# Side-chain replacements in a nanobody against an Aspergillus NAD(P)-binding domain

The target was an NAD(P)-binding domain-containing protein from Aspergillus, possibly represented by just one domain, and the binder was a 121-residue nanobody (VHH).

Target sequence: MLIAVVPASPKTGQAAIRALLNSTQTTKPISVKGVYRDLARVSEEFLSNPHFQAVKGDVSDATSLDLTGVDAVLAITPPRYDGSDILACARTASENTRLAIQKSGSVKRLVLLSSMGAEHESGTVGFFSVHL

Starting nanobody: QVQLVETGGGLVQPGGSLRLSCAASGFTFSPYLMGWARQVPGKGLEWVSYIFKSGTIRYQDSVKGRFTISRDNAKSTVYLQMNSLKPEDTAVYYCATRHYDSSRGQIGRSWGQGTQVTVSS

Folding the sequences together gives this model.
């Protein structure tokens, strides 16, 4: 089972990768594809794990998102923006992820997670699961 | 193209020592990690030791205190000094890297062809 975390570099994305790689599920090992705009952001923690793969991709560019062979997508929304474009950026990222899911032909499930920090937000993590 | 060339394997008696070397080339940027895995007869492939770009080092528990990994960044070479060798260390030792693969836009993994280490009286 191959799960993509999109994008992978936010703290919520890193926590999701860690949880998936450390999963004790007995029926099937979980492999994780982390999608990074900048591959320099990949944590050393994950690099020695044989079930971890890091790929370059940008949610602002649908053609950059290669979800070939991916069974499920865990989409991380940005924690915050400092401008009036927050809804446009979130809509563009969601649309691009949806297009990449369609192109893959393999993705069966989408989980949406909100990335909420403690500094200026409630610290609440929200998620939605969509069966495709 | 990334190339990894291992040397230094051979036959050694229990308690002996060997030094493995891996010359690496073809990276666009310094690799994220370099290290060693081994294929033990009748077992799967297992990691032995890695050194990360940060300088962090890890060892499998069974080799701690006996094996020492080091790297020479100027030569893109990683070494494994193996002391107090035991029959259970008998394996094919592979050099391994995780590195930027620009042609695929990913962090790739490369393996050497392996070098045989045999510990037998």
């Amino acid at each position: 089972m191959l799960i993509a975390v999109v994008p992978a570099s936010p703290k919520t994305g890193q926590a999701a990768i860690r949880a998936l790689l450390n999963s004790t599920q007995t029926t099937k090992p979980i492999s994780v594809k982390g999608v990074y705009r900048d591959l320099a952001r990949v944590s050393e923690e994950f690099l020695s794990n044989p079930h971890f793969q890091a790929v370059k991709g940008d949610v602002s560019d649908a053609t950059s998102l290669d979800l070939t062979g991916v069974d499920a997508v865990l989409a991380i929304t940005p924690p915050r923006y400092d401008g009036s474009d927050i809804l446009a950026c979130a809509r563009t990222a969601s649309e691009n992820t949806r297009l990449a899911i369609q192109k893959s032909g393999s993705v069966k499930r989408l989980v949406l997670l909100s990335s909420m920090g403690a500094e200026h937000e409630s610290g609440t993590v929200g998620f939605f699961s969509v069966h495709l | 193209q990334v190339q990894l060339v291992e040397t230094g394997g051979g036959l050694v008696q229990p308690g002996g020592s060997l030094r493995l070397s891996c010359a690496a080339s073809g990276f666009t940027f310094s690799p994220y990690l370099m290290g060693w895995a081994r294929q033990v007869p009748g077992k799967g492939l297992e990691w032995v030791s890695y050194i990360f770009k940060s300088g962090t080092i890890r060892y499998q528990d069974s080799v701690k205190g006996r094996f020492t990994i080091s790297r020479d960044n100027a030569k893109s070479t990683v070494y494994l000094q193996m002391n107090s060798l035991k029959p259970e260390d008998t394996a094919v030792y592979y050099c391994a890297t995780r590195h930027y693969d620009s042609s695929r836009g990913q962090i790739g993994r490369s393996w050497g062809q392996g070098t045989q280490v045999t510990v037998s009286s």

The site comprised the target's helical residues L39, A40, E44, F46 and L47, loop residues V42 and S48 to P50, and a strand running from F52 to K56. Numbering is sequential along each chain and follows no antibody scheme. Every structure and binding outcome was predicted by computer, and none was measured.

Each mutant was built on the current lead, initially the starting nanobody, and compared with it. Replaced residues always belong to the binder.

## Mutant 1: Y32->Q, L33->F, F52->L, T56->S

Predicted affinity fell with these replacements. In CDR1, Q32 lost the tyrosine's packing against target L47, while F33 still met target L47 and S48. In CDR2, L52 stayed against target E44, but S56 gave up a marginal contact with it. Thinner coverage of these residues may have contributed.

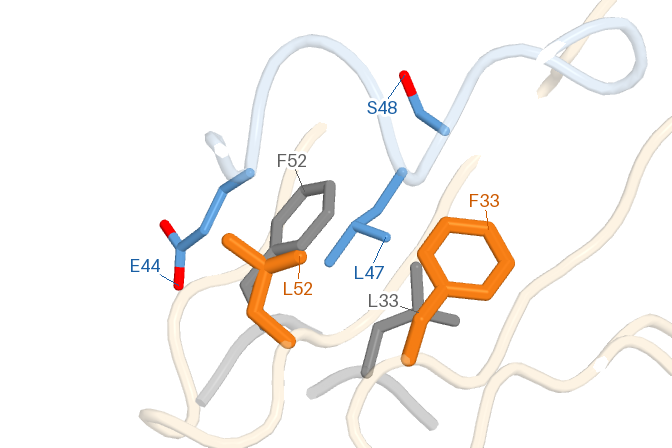
L33->F and F52->L beside target E44, L47 and S48, with old side chains gray, new ones orange and target residues blue. Throughout, dashed lines are the polar contacts of just the one model drawn; the description keeps to bonds found in a majority of the models.

## Mutant 2: F52->K, G105->V

This pair was predicted to bind far worse, and no reliable pose emerged. The binder's F52 had rested against target E44, and G105 in CDR3 had formed a backbone-to-backbone hydrogen bond with target K56. Lysine offered a charge complementary to E44 but removed the flat ring, while valine may have crowded the backbone pairing.

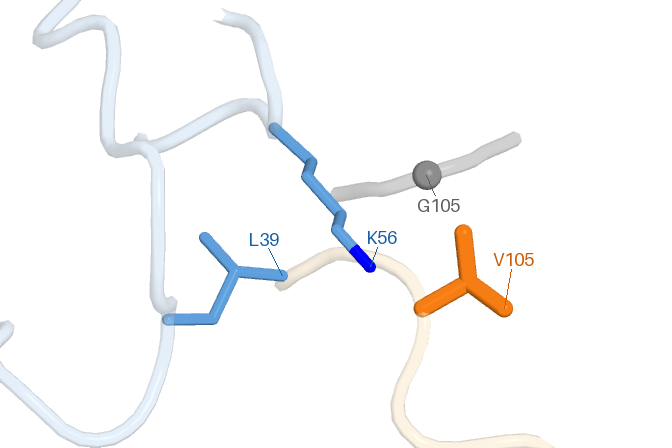
G105->V with target L39 and K56.

## Mutant 3: R98->A, R109->M

Computed binding went down sharply, leaving the binder's placement uncertain. In CDR3, R98 had hydrogen-bonded to the backbone of target L47 and F52, which an alanine side chain cannot do. R109 had only grazed target L47, N49 and P50, so the loss of R98 was the likelier cause.

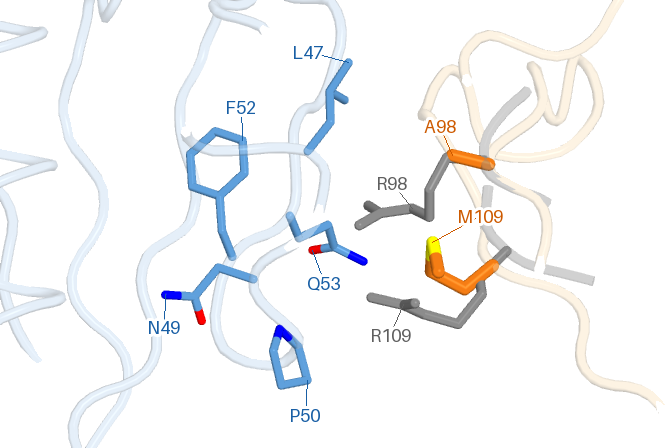
R98->A and R109->M near target L47, N49, P50 and F52.

## Mutant 4: L33->K, Q106->M

The calculation strongly disfavored this mutant and gave no dependable complex. L33 had packed against target L47 and S48, where a lysine charge could be costly to bury. Methionine also removed the amide with which Q106, in CDR3, had hydrogen-bonded to target Q53 while lying against target V55.

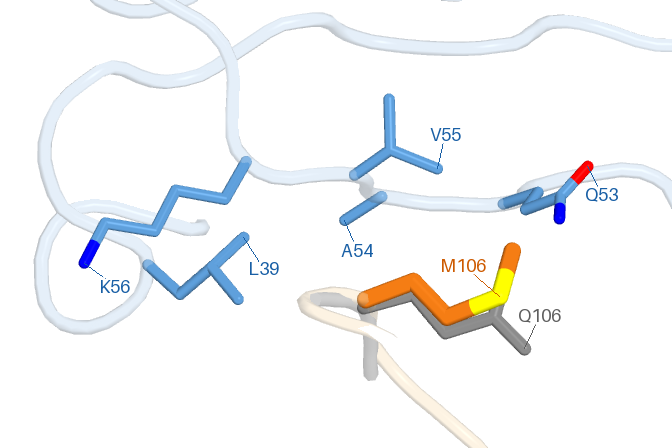
Q106->M overlaid on the earlier design's pose, near target Q53, A54 and V55.

## Mutant 5: S30->D, R98->P, Y100->V, Q106->R

These replacements were predicted to destabilize the complex. P98 packed against target L47 but lacked the arginine's hydrogen bonds, and the shorter V100 scarcely reached target L39. R106 kept target V55 without bonding to Q53, and position 30 made no steady contact before or after.

Elsewhere, binder Y32 left target L47, binder R109 bonded to that residue's backbone, and binder L45 met target P50. A pose was thus possible without R98, although the new contacts apparently did not offset the losses.

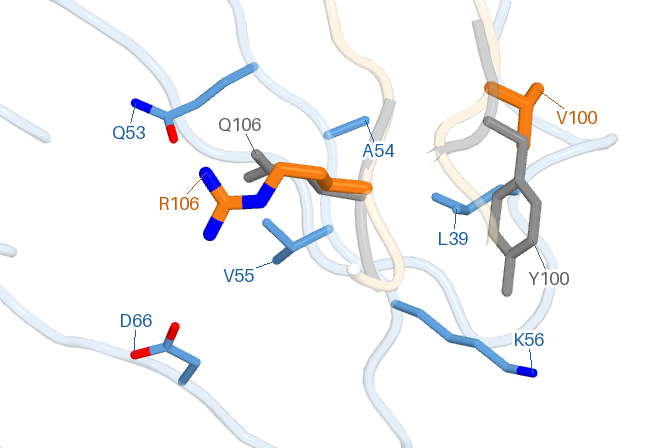
Q106->R and Y100->V with target L39, Q53 and V55.

## Mutant 6: L33->Y, Y50->Q, K53->V, R109->F

Predicted affinity fell. Y33 kept target L47 but lost S48, and V53 dropped the lysine's faint contact with target E44. Meanwhile, Q50 added a hydrogen bond to the backbone of target S48, F109 packed against target P50, and binder R98 gained contacts with target L47 and N49. These mixed changes did not clearly explain the decline.

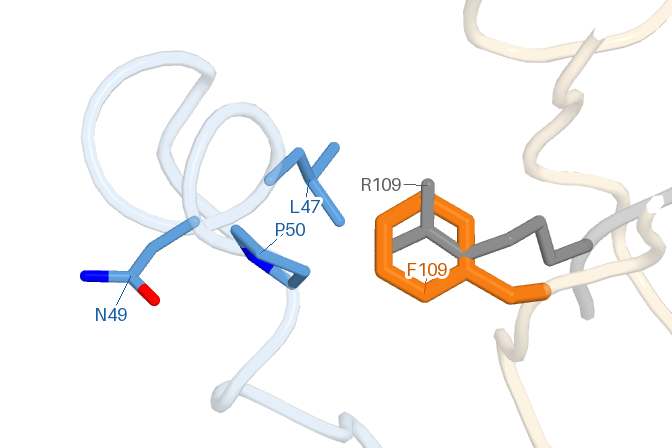
R109->F beside target L47, N49 and P50.

## Mutant 7: F52->Y, R109->V

The pair was predicted to bind worse. Y52 stayed against target E44 and added a hydrogen bond to target S48, and binder R98 again gained contacts with target L47 and N49. V109, however, made no steady contact. An added hydrogen bond need not help, since its partners must first give up bonds to water.

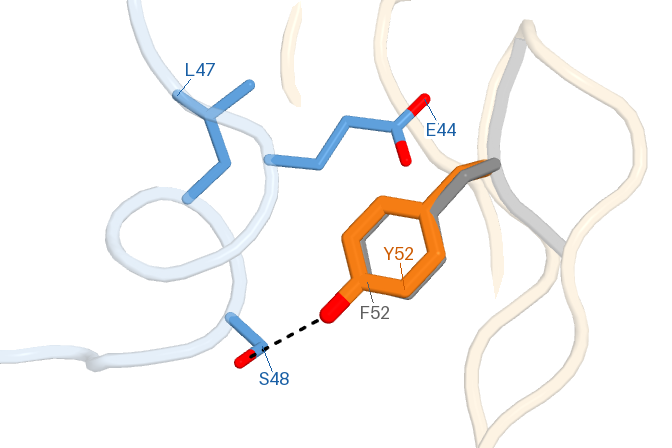
F52->Y with target E44, L47 and S48.

## Mutant 8: Y32->P, Q106->E

Computed binding went up, and this mutant became the current lead. P32 only brushed target L47, and E106 kept its packing against target V55 without the hydrogen bond to Q53. The contacts therefore did not account for the gain. Proline may have stiffened CDR1, but neither replacement was tested alone.

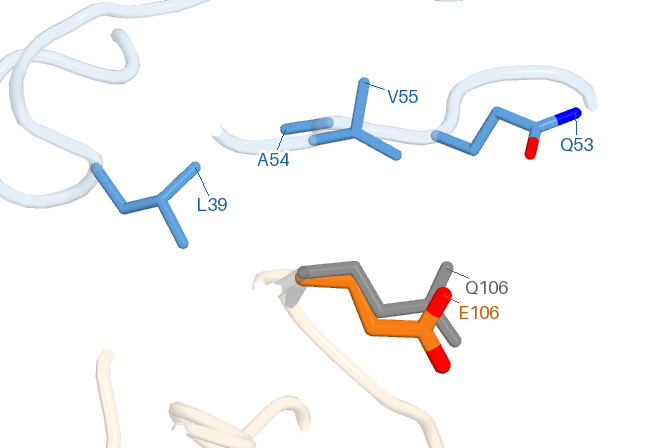
Q106->E near target Q53, A54 and V55.

## Mutant 9: S54->D, R98->K

These replacements were predicted to destabilize the complex severely, and no trustworthy pose remained. S54 in CDR2 had hydrogen-bonded to target E44, so aspartate probably set two negative charges side by side. Lysine preserved the charge of R98 but not the broad guanidinium group, well suited to bonding with backbone carbonyls such as that of target L47.

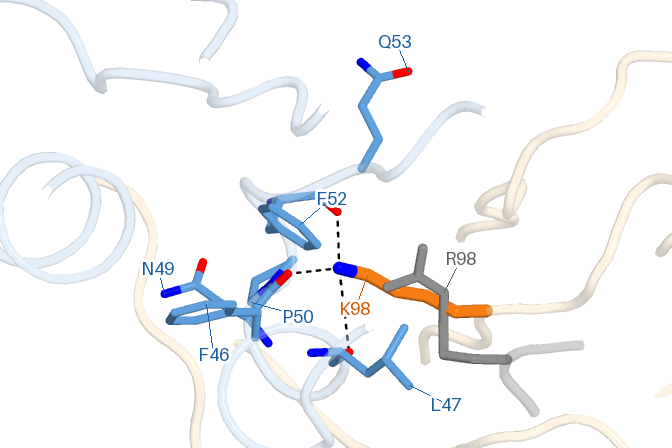
R98->K near target L47, N49, P50 and F52.

## Mutant 10: Y100->F, G105->T

Predicted affinity fell steeply, with no convincing pose. Y100 had packed against target L39 and A40, and phenylalanine removed only its hydroxyl. Threonine, like the earlier valine, put a beta-branched side chain where the binder paired with the backbone of target K56. That shared shape suggested a steric problem, although neither was isolated.

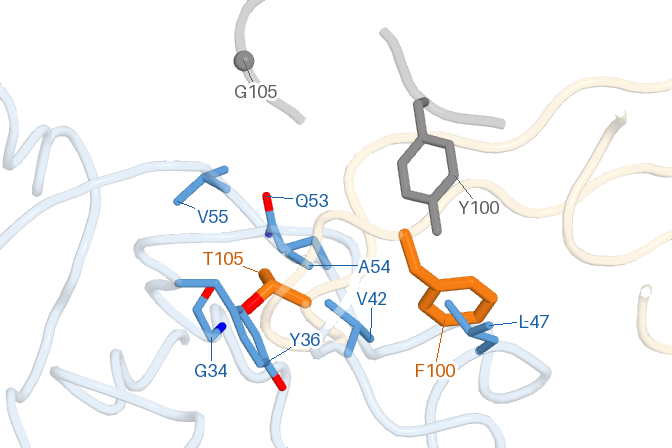
Y100->F and G105->T overlaid on the earlier design's pose, with target V42, L47, A54 and V55.

## Mutant 11: F29->S, H99->Y, G105->N, E106->R

The calculation favored this set, which was carried forward as the current lead. N105 kept the backbone hydrogen bond to target K56 and added packing against it, so glycine was not required there. R106 lay against target V55 as glutamate had, suggesting that this contact relied on the side chain's hydrocarbon stem more than its charge.

Binder P32 also settled against target L47. Positions 29 and 99 made no steady target contact, though indirect contributions remained possible.

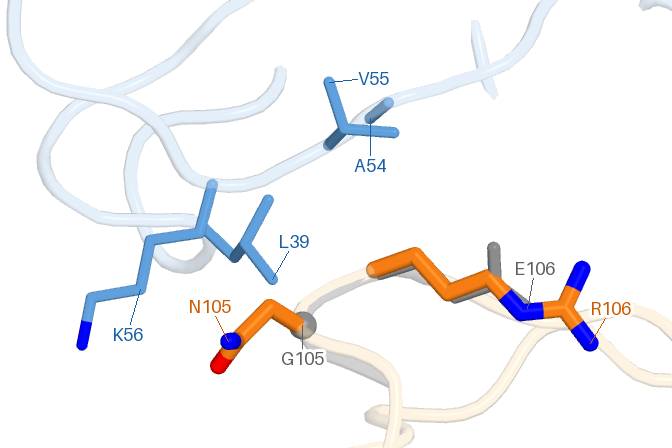
G105->N and E106->R beside target V55 and K56.

## Mutant 12: P32->L, Y100->E, N105->R, R109->G

This mutant was predicted to bind worse. L32 lost target L47, and G109 gave up the arginine's packing against target P50 and its hydrogen bonds to the backbone of N49 and P50. E100 still met target L39, but with a charged group in place of a ring.

These changes seemingly outweighed several gains. R105 kept the backbone pairing and added bonds to the backbone of target K56 and S64, while binder W47 and R98 engaged target S48 and N49, respectively.

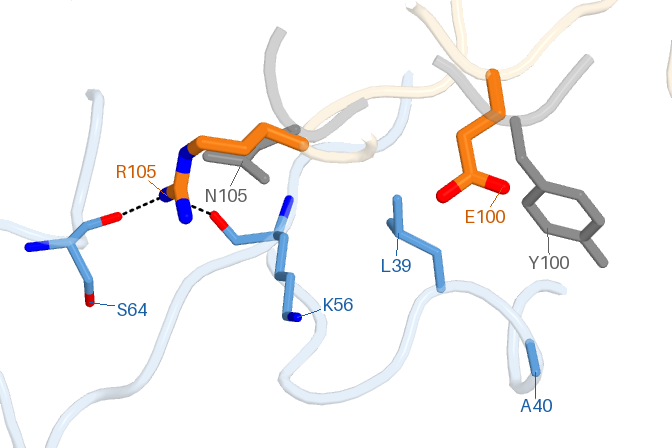
N105->R and Y100->E with target L39, A40, K56 and S64.

## Mutant 13: P32->R, S54->A

Computed binding was essentially unchanged, and the current lead was retained. R32 packed against target L47 and hydrogen-bonded to the backbone of target V42, but binder I107 lost its packing against both. A54 could not hydrogen-bond to target E44, and binder T56 took over that role. Gains and losses appeared to cancel.

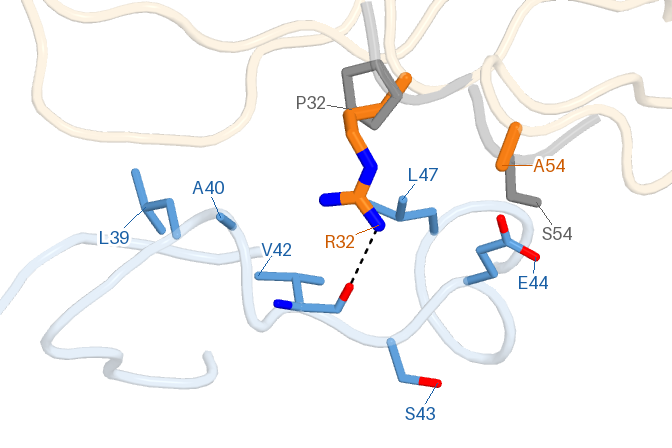
P32->R and S54->A near target V42, E44 and L47.

## Mutant 14: L33->V, R106->L

Computed binding dropped sharply, and the binder could not be placed reliably. Valine is shorter than L33 and may have failed to fill the space against target L47 and S48. Leucine could in principle pack against target V55, but lacked the water-compatible tip of R106.

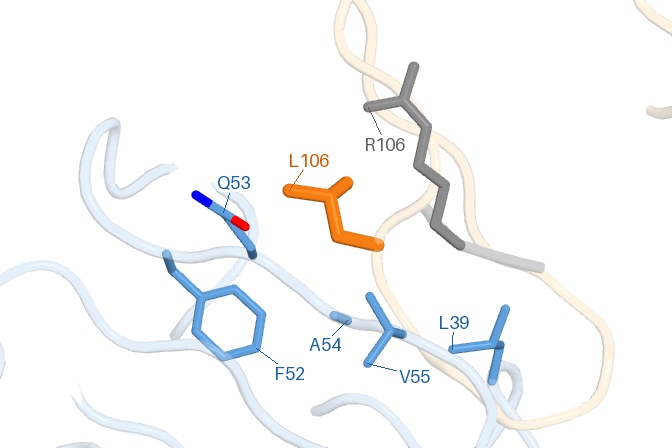
R106->L overlaid on the earlier design's pose, near target Q53, A54 and V55.

## Mutant 15: P32->Q, Y50->P

The calculation disfavored these replacements. Q32 made only glancing contact with target L47. The new proline at position 50 still met target S48, but may have distorted the strand leading into CDR2. Binder I107 lost target V42 and L47, and binder R109 its bond to target N49. New contacts from binder W47 to target S48 and binder Y100 to target A40 apparently did not compensate.

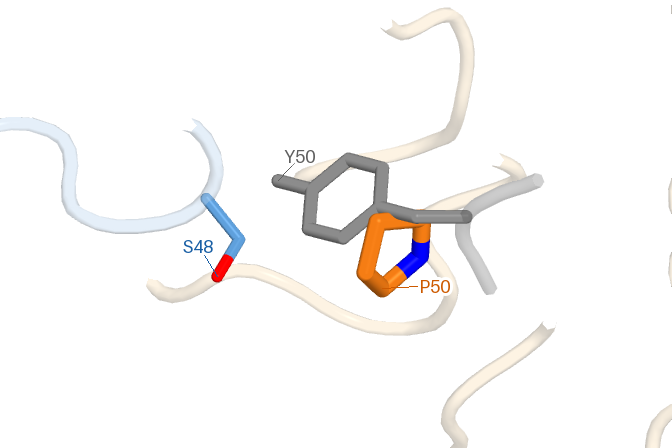
Y50->P beside target S48.

## Mutant 16: P31->F, R109->L

Predicted affinity rose, making this mutant the current lead. L109 kept the packing against target P50, a nonpolar ring suited to leucine, while giving up the arginine's hydrogen bonds. Position 31 made no steady contact in either form, and binder P32 eased away from target L47.

Binder R98 now bonded to the backbone of target N49, and framework W47 packed against target S48 and bonded to its backbone. Both changes had also appeared in disfavored mutants, so they did not fully explain the improvement.

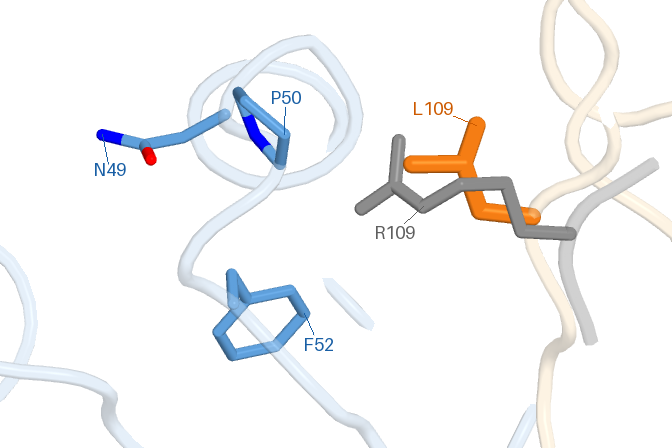
R109->L with target N49, P50 and F52.

## Mutant 17: S54->L, R106->H

This pair was predicted to bind much worse. L54 lost the hydrogen bond to target E44 and made no steady contact, whereas H106 still packed against target V55. Since alanine had been tolerated at position 54 in mutant 13, leucine's bulk may have mattered more than the missing hydroxyl. A cost from histidine could not be excluded.

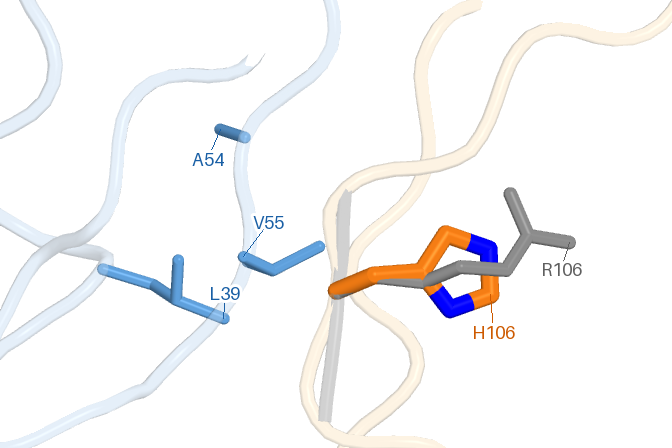
R106->H near target L39, A54 and V55.

## Mutant 18: P32->A, L33->T, F52->D, R106->F

These replacements were predicted to destabilize the complex greatly, and no credible pose was found. Aspartate put a negative charge where the binder's F52 had packed against target E44 and L47, and threonine reduced the nonpolar surface that L33 had offered target L47 and S48. Position 32 had only skimmed target L47, while position 106 exchanged its flexible chain beside target V55 for a rigid ring.

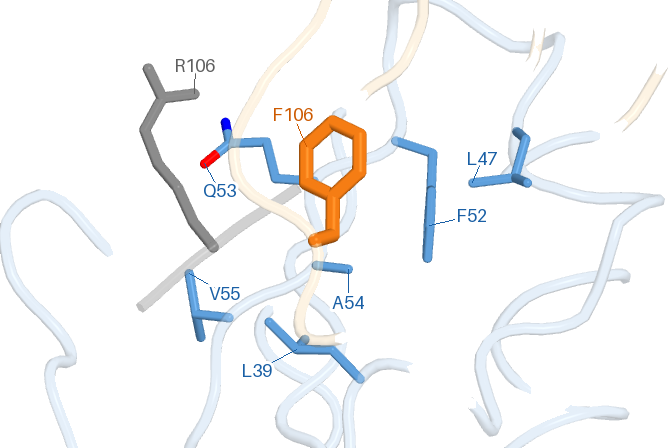
R106->F overlaid on the earlier design's pose, near target Q53, A54 and V55.

## The resulting design

Mutant 16 was the best design overall, with a confidently modelled interface and far better predicted binding than the start. It carried F29->S, P31->F, Y32->P, H99->Y, G105->N, Q106->R and R109->L.

Final sequence: QVQLVETGGGLVQPGGSLRLSCAASGFTSSFPLMGWARQVPGKGLEWVSYIFKSGTIRYQDSVKGRFTISRDNAKSTVYLQMNSLKPEDTAVYYCATRYYDSSRNRIGLSWGQGTQVTVSS

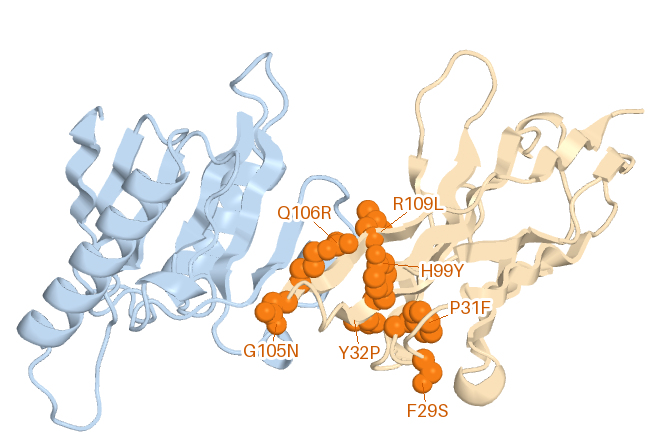
The whole final complex, with the target pale blue, the binder pale orange and side chains that differ from the start as orange spheres.

## What the predictions favored at this site

The predictions favored nonpolar coverage of target L47 combined with hydrogen bonds to the target's backbone. Binder L33, F52 and I107 surrounded target L47, and I107, which was never replaced, also packed against target L39, V42 and A54. Binder I107 and N105 paired with the backbone of target A54 and K56, while binder R98 bonded to the backbone of target L47, N49 and F52. Every mutant that replaced binder L33, F52, R98 or Y100 was disfavored.

Around this core, the favored binder had aromatic W47 and Y50 against target S48, Y100 against target L39, and leucine at 109 against target P50. Position 54 suited a small, uncharged residue near target E44, and position 106 a long side chain with a polar tip over target V55.

The predictions argued against a charge at binder position 33 or 52, an acidic or bulky residue at 54, and beta-branching at 105. Hydrophobic residues at 106 also fared poorly, though always alongside a replacement of L33. Because every mutant combined replacements, these preferences remain inferences, and extra hydrogen bonds alone did not reliably raise predicted affinity.